# Editing an antibody Fv against an alphaproteobacterial DNA-binding protein

The target was a DNA-binding protein from Alphaproteobacteria.

Target sequence: MLSKPFMTTQEIAELLKVREPTVRSWIHHQELRAIRLGREFRVAVKDLEAFVNEHATRAPSSGRETKDG

Starting Fv, with heavy and light chains each numbered sequentially: VH: DVKLQESGGGLVQPGGSLKLSCAASGFTVSSHSMSWVRQTPEKRLEWVAYITRGRGNTYYPDTVKGRFTISRDNAKNTLYLQMNSLKEDTAMYYCARGGDNLENPLLLAVWGAGTTVTVSS VL: DIQMTQSPSSLSASLGGKVTITCKASQDIFKELAWYQHKPGKGPRLLIHYADELEPGIPSRFSGSGSGRDYSFSISNLEPEDIATYYCLQIFNPYTFGGGTKLEIK

Here is the predicted structure of the unmutated complex.
């Protein structure tokens, strides 16, 4: 079965338009969950989504149905 | 206005316990990472605990791990530091709040005026 | 752990003058460094984050610079209100303060 996609810290930095060391700082402070592969990190997309949602300025409104993709 | 007010400091014997409070106003205490930092009599600043926004994961340096516990009460909008087995812990204790934006969540941006803890035999 | 070496530990300077304080990290901290002013009876005040970004409301006579392991903080046109102790803080992994610099104005 397909494994969940993973992103590098550089890919995350490009996606969020922040500096790559900022992403590593989030990992070192354990704000962003990561898997260590030698000298590099890999972040599951679900963990990145959770991190981003925790920094949202507003919570998602109402529990109304959304389309399932 | 964002304000932080520490309380609960005092004189305590070695081996004793003390619980510090930090009342927050102008924001919800769970919406930012929160920290405790102390200033020793030698005027050194040391981080002693932080709790992450949202999920509330907690972290400590080795000097206090196992003795200190950071927590928060969202209903009272208050941060706490439970300190047990006190020894070389005499200091002014500050609470501090993290930054507002994604790039600076761990920046210690807003501080209280502090509360003094004295451990004396 | 990341060590921060702040120099000098104390300074004396004249009103209207300029002072410079340095912090050296034991490893690259990628500009994840802040500067604080601390006066007795008050909590520390954030002046600069990301090595060189001035906080809103802080006078432009405060400045910071640096990268890698080496960082500097300067105050120009010294005023009596600048009497304080100044600290650097690295926030890359996790937190380490410099030893502080006590500034006196003669």
């Amino acid at each position: 079965m397909l494994s969940k996609p993973f992103m590098t810290t550089q890919e995350i930095a490009e996606l969020l338009k922040v500096r790559e060391p900022t992403v590593r700082s989030w990992i070192h402070h354990q704000e962003l969950r990561a898997i260590r592969l030698g000298r590099e990190f890999r972040v599951a997309v679900k963990d990145l989504e959770a991190f981003v949602n925790e920094h949202a300025t507003r919570a998602p409104s109402s529990g109304r149905e959304t389309k399932d993709g | 206005d964002v304000k932080l007010q520490e309380s609960g400091g005092g004189l305590v014997q070695p081996g004793g316990s003390l619980k510090l409070s930090c009342a927050a106003s102008g924001f919800t205490v769970s919406s930012h990472s929160m920290s405790w930092v102390r200033q020793t009599p030698e005027k050194r600043l040391e981080w002693v605990a932080y709790i992450t926004r949202g999920r509330g994961n907690t972290y400590y340096p080795d000097t206090v791990k196992g003795r200190f516990t950071i927590s928060r009460d969202n209903a009272k909008n208050t941060l706490y530091l439970q300190m047990n087995s006190l020894k070389e812990d005499t200091a002014m204790y500050y609470c501090a709040r993290g930054g507002d934006n994604l790039e600076n969540p761990l920046l210690l941006a807003v501080w209280g005026a502090g509360t003094t803890v004295t451990v004396s035999s | 752990d990341i060590q921060m070496t702040q120099s000098p530990s104390s300074l004396s300077a004249s009103l209207g003058g300029k002072v410079t304080i340095t912090c050296k990290a034991s490893q690259d901290i990628f500009k994840e460094l802040a500067w604080y002013q601390h006066k007795p009876g008050k909590g520390p005040r954030l002046l600069i984050h990301y090595a060189d970004e001035l906080e809103p409301g802080i006078p432009s006579r405060f400045s910071g610079s640096g990268s890698g392991r080496d960082y500097s903080f300067s105050i120009s046109n010294l005023e009596p209100e600048d009497i304080a102790t100044y600290y650097c803080l690295q926030i890359f992994n996790p937190y380490t303060f410099g030893g502080g610099t006590k500034l006196e104005i003669k």

All structures and outcomes came from computational prediction, and none was confirmed by experiment.

## Light Phe92Leu

Light Phe92 in CDR-L3 became leucine. Its contacts were unknown, because the starting design could not be placed reliably on the target. The variant was predicted to bind worse and was dropped. Its placement was also uncertain, so the value of the aromatic ring could only be suspected.

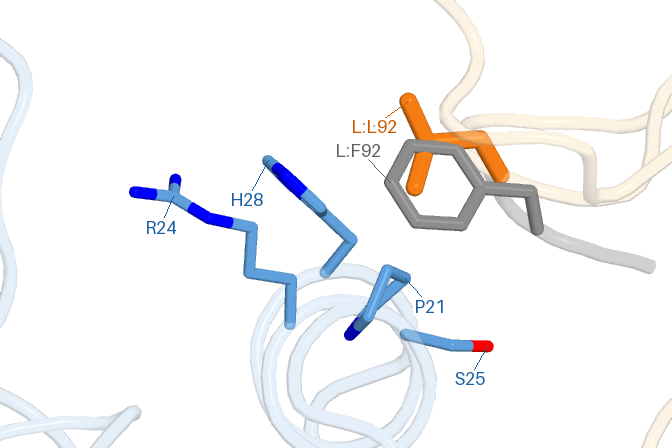
Light Phe92Leu, with the old side chain in gray, the new one in orange, and target Pro21, Arg24, Ser25 and His28 in blue. Dashes in these pictures mark polar contacts in a single prediction; the text follows the consensus of the predictions, so the two can differ.

## Light Ile91Ser

Light Ile91, also without assignable contacts, was replaced by a small, polar serine. Predicted binding hardly changed, and the starting design remained the running best. The complex stayed unresolved, offering no structural explanation.

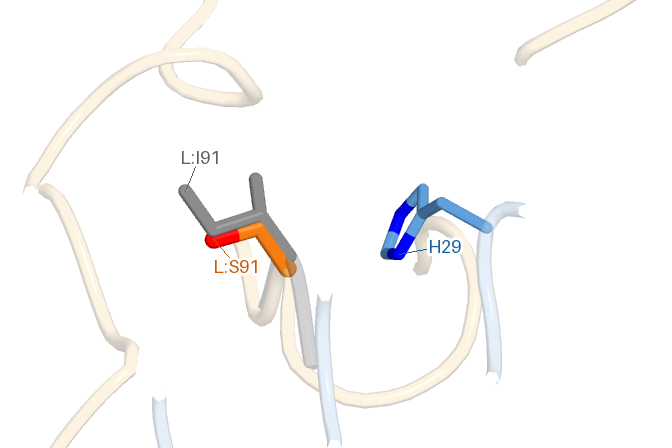
Light Ile91Ser beside target His29.

## Light Phe30Asn

In CDR-L1, asparagine replaced light Phe30, whose partners were likewise unknown. The edit was expected to hurt and was not kept. No dependable binding mode emerged, though a loss of hydrophobic surface was a plausible cause.

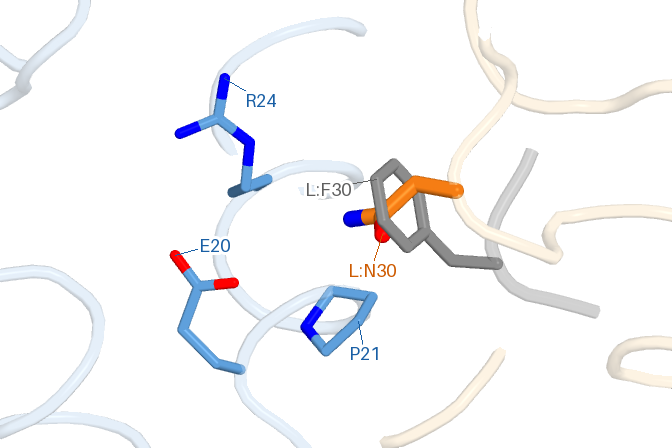
Light Phe30Asn with target Glu20, Pro21 and Arg24.

## Heavy Leu102Gly

Heavy Leu102 in CDR-H3, with no established contacts, was cut back to glycine. Predicted binding was weaker, so leucine stayed. The variant's placement was doubtful, but glycine may have removed useful bulk or loosened the loop.

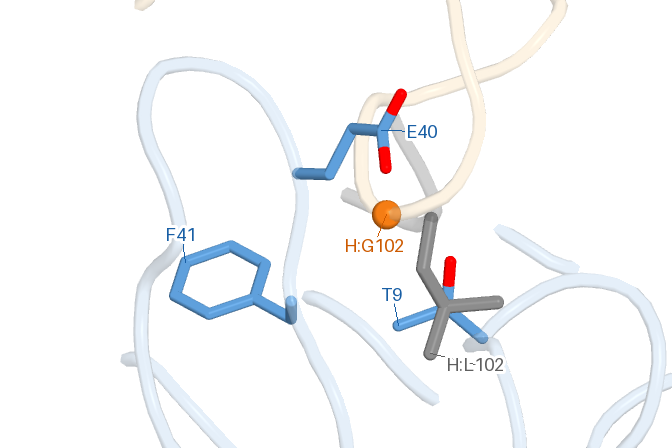
Heavy Leu102Gly, with the old binder laid onto the new pose near target Thr9, Glu40 and Phe41.

## Heavy Arg55Met

Methionine removed the charge of heavy Arg55, a CDR-H2 residue with undetermined partners. The edit was expected to make little difference and was set aside. The Fv still had no trustworthy position on the target.

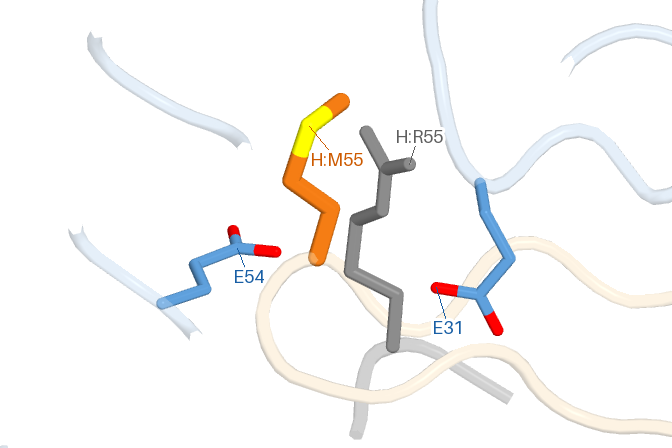
Heavy Arg55Met with target Glu31 and Glu54.

## Heavy Pro105Asn

Heavy Pro105 in CDR-H3, whose contacts were also undefined, became asparagine. This variant was predicted to bind better and became the running best. The complex was now modelled with confidence, and heavy Asn105 hydrogen-bonded to target Trp26, Glu31 and His55. An amide can both donate and accept hydrogen bonds, which probably suited this mixed polar site. Releasing proline's backbone constraint may also have contributed.

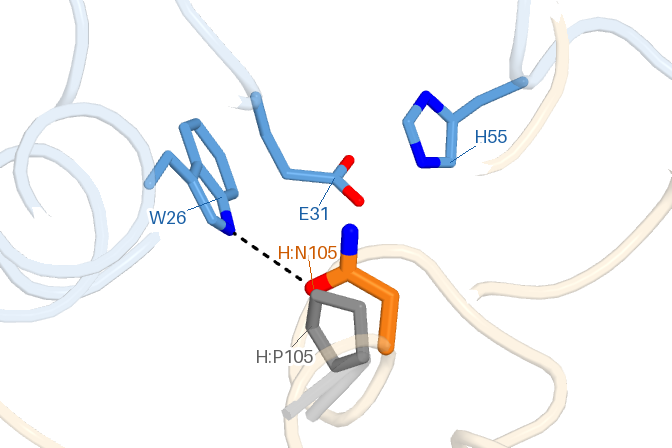
Heavy Pro105Asn among target Trp26, Glu31 and His55.

## Light Glu32Gln

Light Glu32 in CDR-L1, which hydrogen-bonded to target Thr22, was changed to glutamine. Predicted binding was far weaker, and the edit was discarded. The Fv lost its well-defined placement. Since glutamine is nearly the same size as glutamate, the missing negative charge was the likely cause.

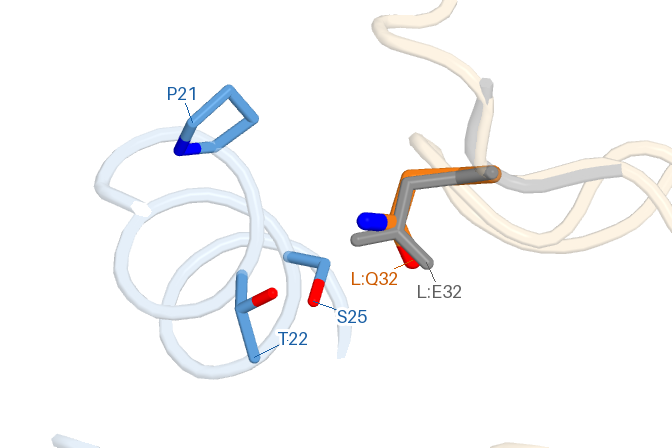
Light Glu32Gln, laid onto the earlier design's pose beside target Pro21, Thr22 and Ser25.

## Light Glu32Asp

The same light Glu32, partner of target Thr22, was shortened to aspartate. The variant was predicted to bind about as well, and glutamate was retained. Aspartate only grazed target Ser25, but the backbone of light Ile91 gained hydrogen bonds to target Ser25 and His29, and that of light Phe92 to target Ser25. Heavy Asn57 lost its bond to the backbone of target Gln30. Together with the glutamine result, this suggested that an acidic group mattered more than the particular bond to target Thr22.

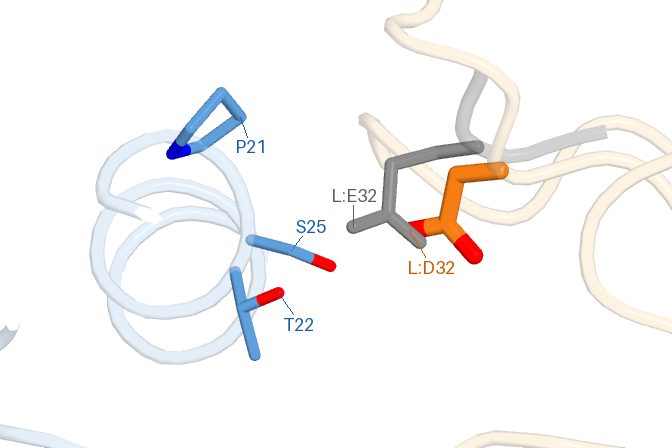
Light Glu32Asp with target Pro21, Thr22 and Ser25.

## Light Phe92Ile

Light Phe92, now resting against target Pro21, Arg24 and His28, became isoleucine. The edit was predicted to diminish binding and was dropped. No reliable contacts could be assigned afterward. As with leucine, an aliphatic side chain seemed a poor substitute for a flat ring lying along this target helix.

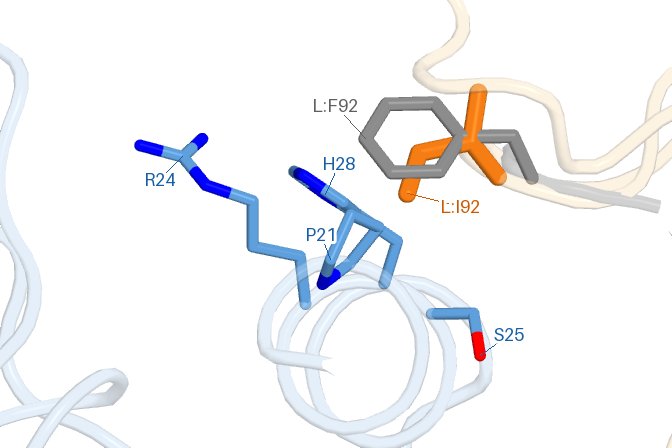
Light Phe92Ile with target Pro21, Arg24, Ser25 and His28.

## Light Tyr95Gln

Glutamine replaced light Tyr95, a CDR-L3 residue lying against target His29. The variant was predicted to bind much worse, so tyrosine stayed. The binding mode became uncertain, perhaps because a flexible amide could not support the histidine as a broad ring had.

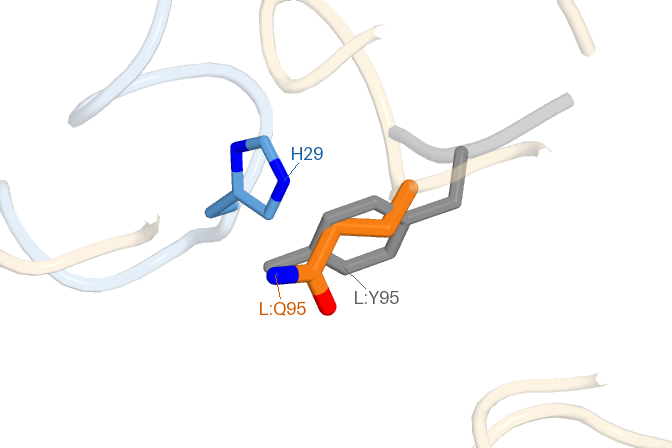
Light Tyr95Gln beside target His29.

## Heavy Arg53Pro

Heavy Arg53 in CDR-H2, in contact with target His55, became proline. The edit was predicted to boost binding and was carried forward. Proline touched both target Glu31 and His55. Heavy Ser33 gained a hydrogen bond to target Glu31 and heavy Asn105 settled against target His55, while heavy Arg55 lost contact with target Glu54. The compact, rigid residue may have let the neighbouring loops fit more closely.

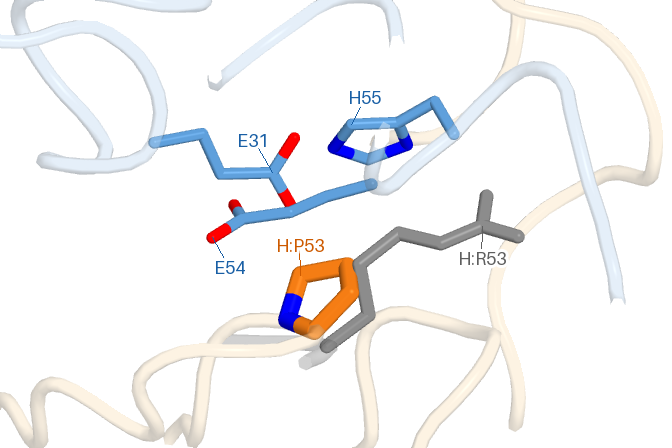
Heavy Arg53Pro with target Glu31, Glu54 and His55.

## Heavy Asn105Asp

Heavy Asn105, hydrogen-bonded to target Trp26, Glu31 and His55, was changed to aspartate. This was expected to hurt severely, and asparagine was kept. The complex could no longer be modelled reliably. Aspartate lacks the amide's hydrogen-bond donor and would put a negative charge beside target Glu31, which probably disrupted the network.

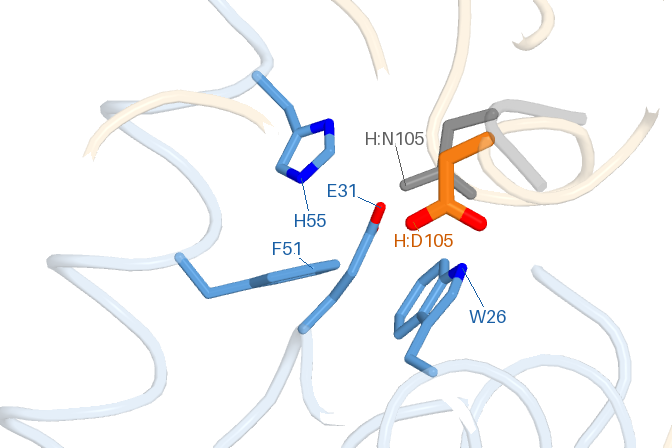
Heavy Asn105Asp, laid onto the earlier design's pose among target Trp26, Glu31, Phe51 and His55.

## Light Asn93Thr

Threonine replaced light Asn93, which leaned on target His28 from CDR-L3. Predicted binding was stronger, making this variant the running best. Threonine kept that contact and added a hydrogen bond from its backbone to target His29. Backbone bonds from light Pro94 to target His29 and from heavy Leu102 to target Trp26 disappeared, as did contact between heavy Leu106 and target Glu31. The branched side chain may have steadied the loop, but this mixed exchange did not clearly explain the gain.

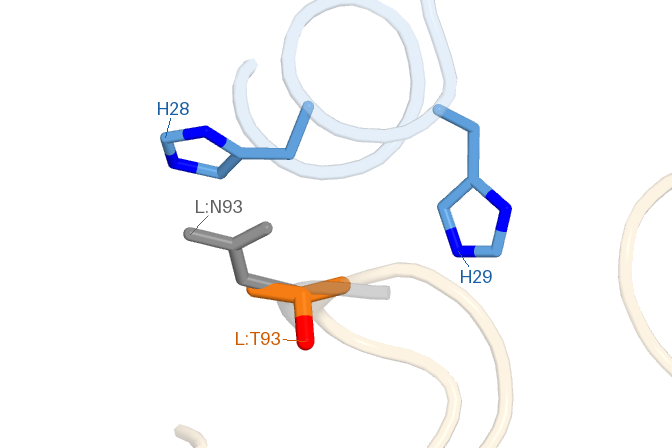
Light Asn93Thr with target His28 and His29.

## Heavy Leu102Ile

Heavy Leu102, nestled against target Trp26, Phe51 and His55, became isoleucine. Predicted binding was essentially unchanged, so leucine remained. Isoleucine kept those partners and also reached target Val52. Given the earlier glycine result, this largely aromatic patch appeared to need hydrophobic bulk while tolerating either branching pattern.

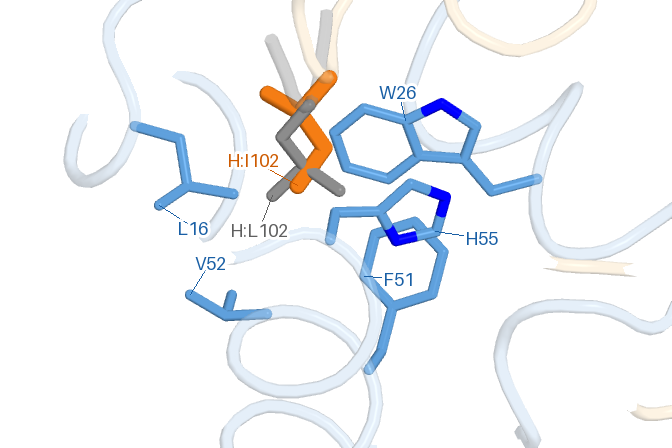
Heavy Leu102Ile with target Leu16, Trp26, Phe51, Val52 and His55.

## Heavy His32Tyr

Heavy His32 in CDR-H1 had no consistent contact with the target and was changed to tyrosine. The edit was expected neither to help nor to hurt, and was not adopted. Tyrosine also found no lasting partner, although heavy Leu106 regained contact with target Glu31. The position probably lay outside the working interface.

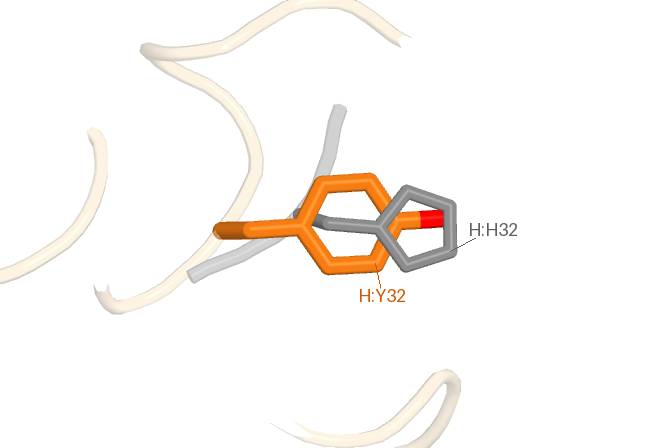
Heavy His32Tyr, with no target residue near enough to draw.

## Light Phe92Val

Light Phe92, by now spanning target Pro21, Arg24, Ser25 and His28, became valine. The edit was predicted to diminish binding sharply and was rejected. Valine only brushed target Ser25, His28 and His29, and light Phe30 lost contact with target Arg24, though the backbone of heavy Gly99 gained a hydrogen bond to target Arg58. Leucine, isoleucine and valine had all fallen short, suggesting that hydrophobicity alone could not replace the ring's reach and shape.

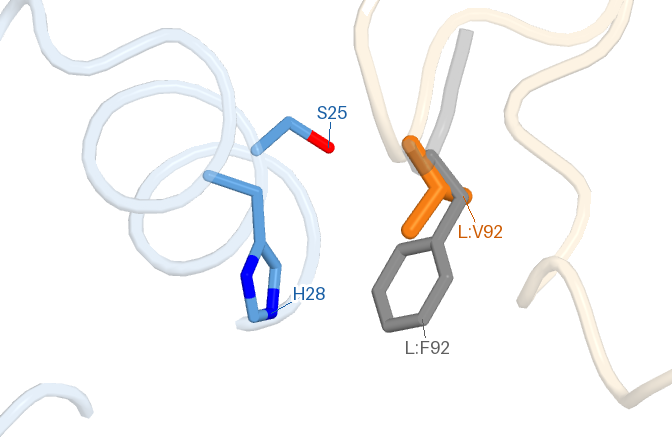
Light Phe92Val, with the old binder laid onto the new pose near target Ser25 and His28.

## Light Pro94Ile

Isoleucine replaced light Pro94, which sat against target His29. Predicted binding was much weaker, and proline stayed. Isoleucine touched the same histidine, so the contacts did not account for the drop. Proline may have been holding CDR-L3 in a favorable shape.

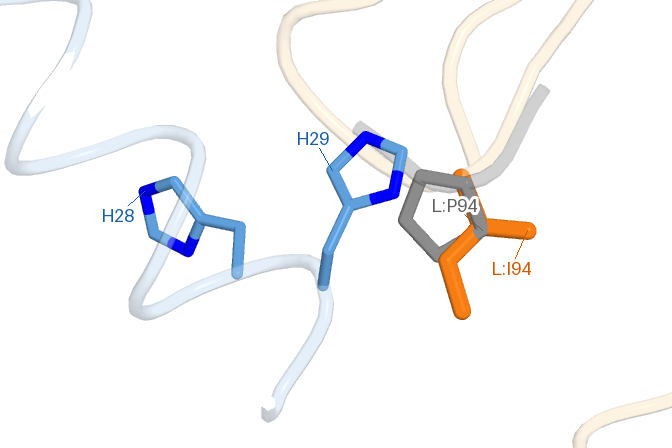
Light Pro94Ile with target His28 and His29.

## Heavy Tyr50Lys

Heavy Tyr50 in CDR-H2, which lay against target Glu31 and hydrogen-bonded to it, became lysine. The edit was expected to help and was kept. Lysine formed a salt bridge with target Glu31 and a hydrogen bond to target His29. Its flexible, positively charged side chain probably complemented the glutamate better than the neutral phenol had.

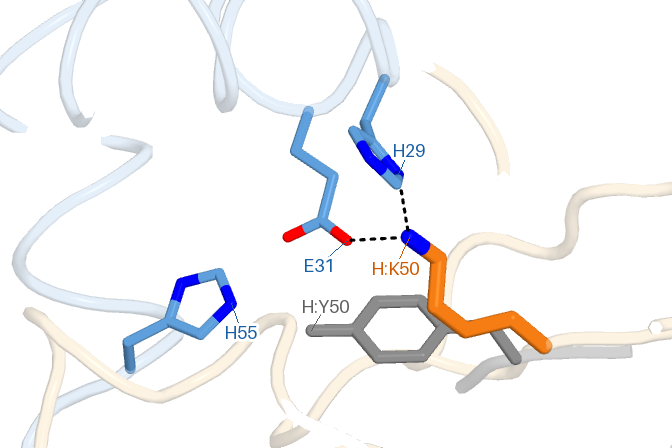
Heavy Tyr50Lys with target His29, Glu31 and His55.

## Heavy Tyr50Lys, Arg53Pro and Pro105Asn with light Asn93Thr

The overall best design carried these four edits. It had a confidently modelled interface and was predicted to bind far better than the starting Fv.

Final sequence: VH: DVKLQESGGGLVQPGGSLKLSCAASGFTVSSHSMSWVRQTPEKRLEWVAKITPGRGNTYYPDTVKGRFTISRDNAKNTLYLQMNSLKEDTAMYYCARGGDNLENNLLLAVWGAGTTVTVSS VL: DIQMTQSPSSLSASLGGKVTITCKASQDIFKELAWYQHKPGKGPRLLIHYADELEPGIPSRFSGSGSGRDYSFSISNLEPEDIATYYCLQIFTPYTFGGGTKLEIK

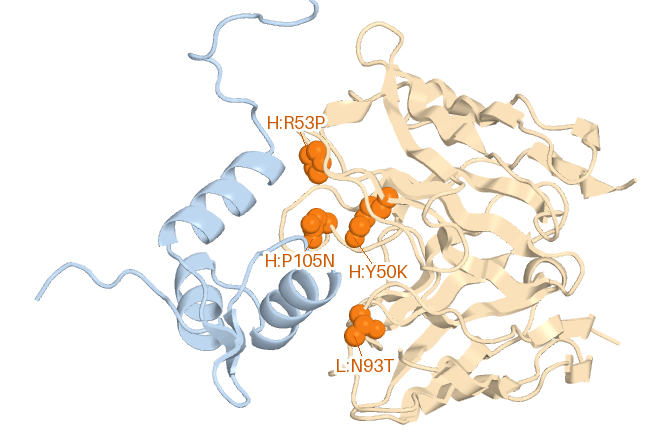
The whole final complex, with the target in pale blue, the binder in pale orange and the side chains that differ from the start as orange spheres.

On the heavy chain, the predictions favored hydrogen-bond donors and positive charge around target Glu31, supplied by heavy Asn105 and Lys50. They also favored a compact heavy Pro53 against target His55, and leucine or isoleucine at heavy position 102 against target Trp26, Phe51 and His55.

On the light chain, they favored aromatic residues along the target helix, with light Phe30 at target Pro21 and Arg24, light Phe92 stretching to target His28, and light Tyr95 at target His29. Light Thr93 and Pro94 suited the loop beside those histidines, and light position 32 called for an acid of either length. Heavy Glu103 and light Glu53 formed modelled salt bridges with target Arg19, although no edit probed their importance.

The predictions argued against making heavy Asn105 acidic, neutralizing light Glu32, stripping the side chain from heavy Leu102, or giving up light Pro94 or the aromatic rings at light positions 30, 92 and 95.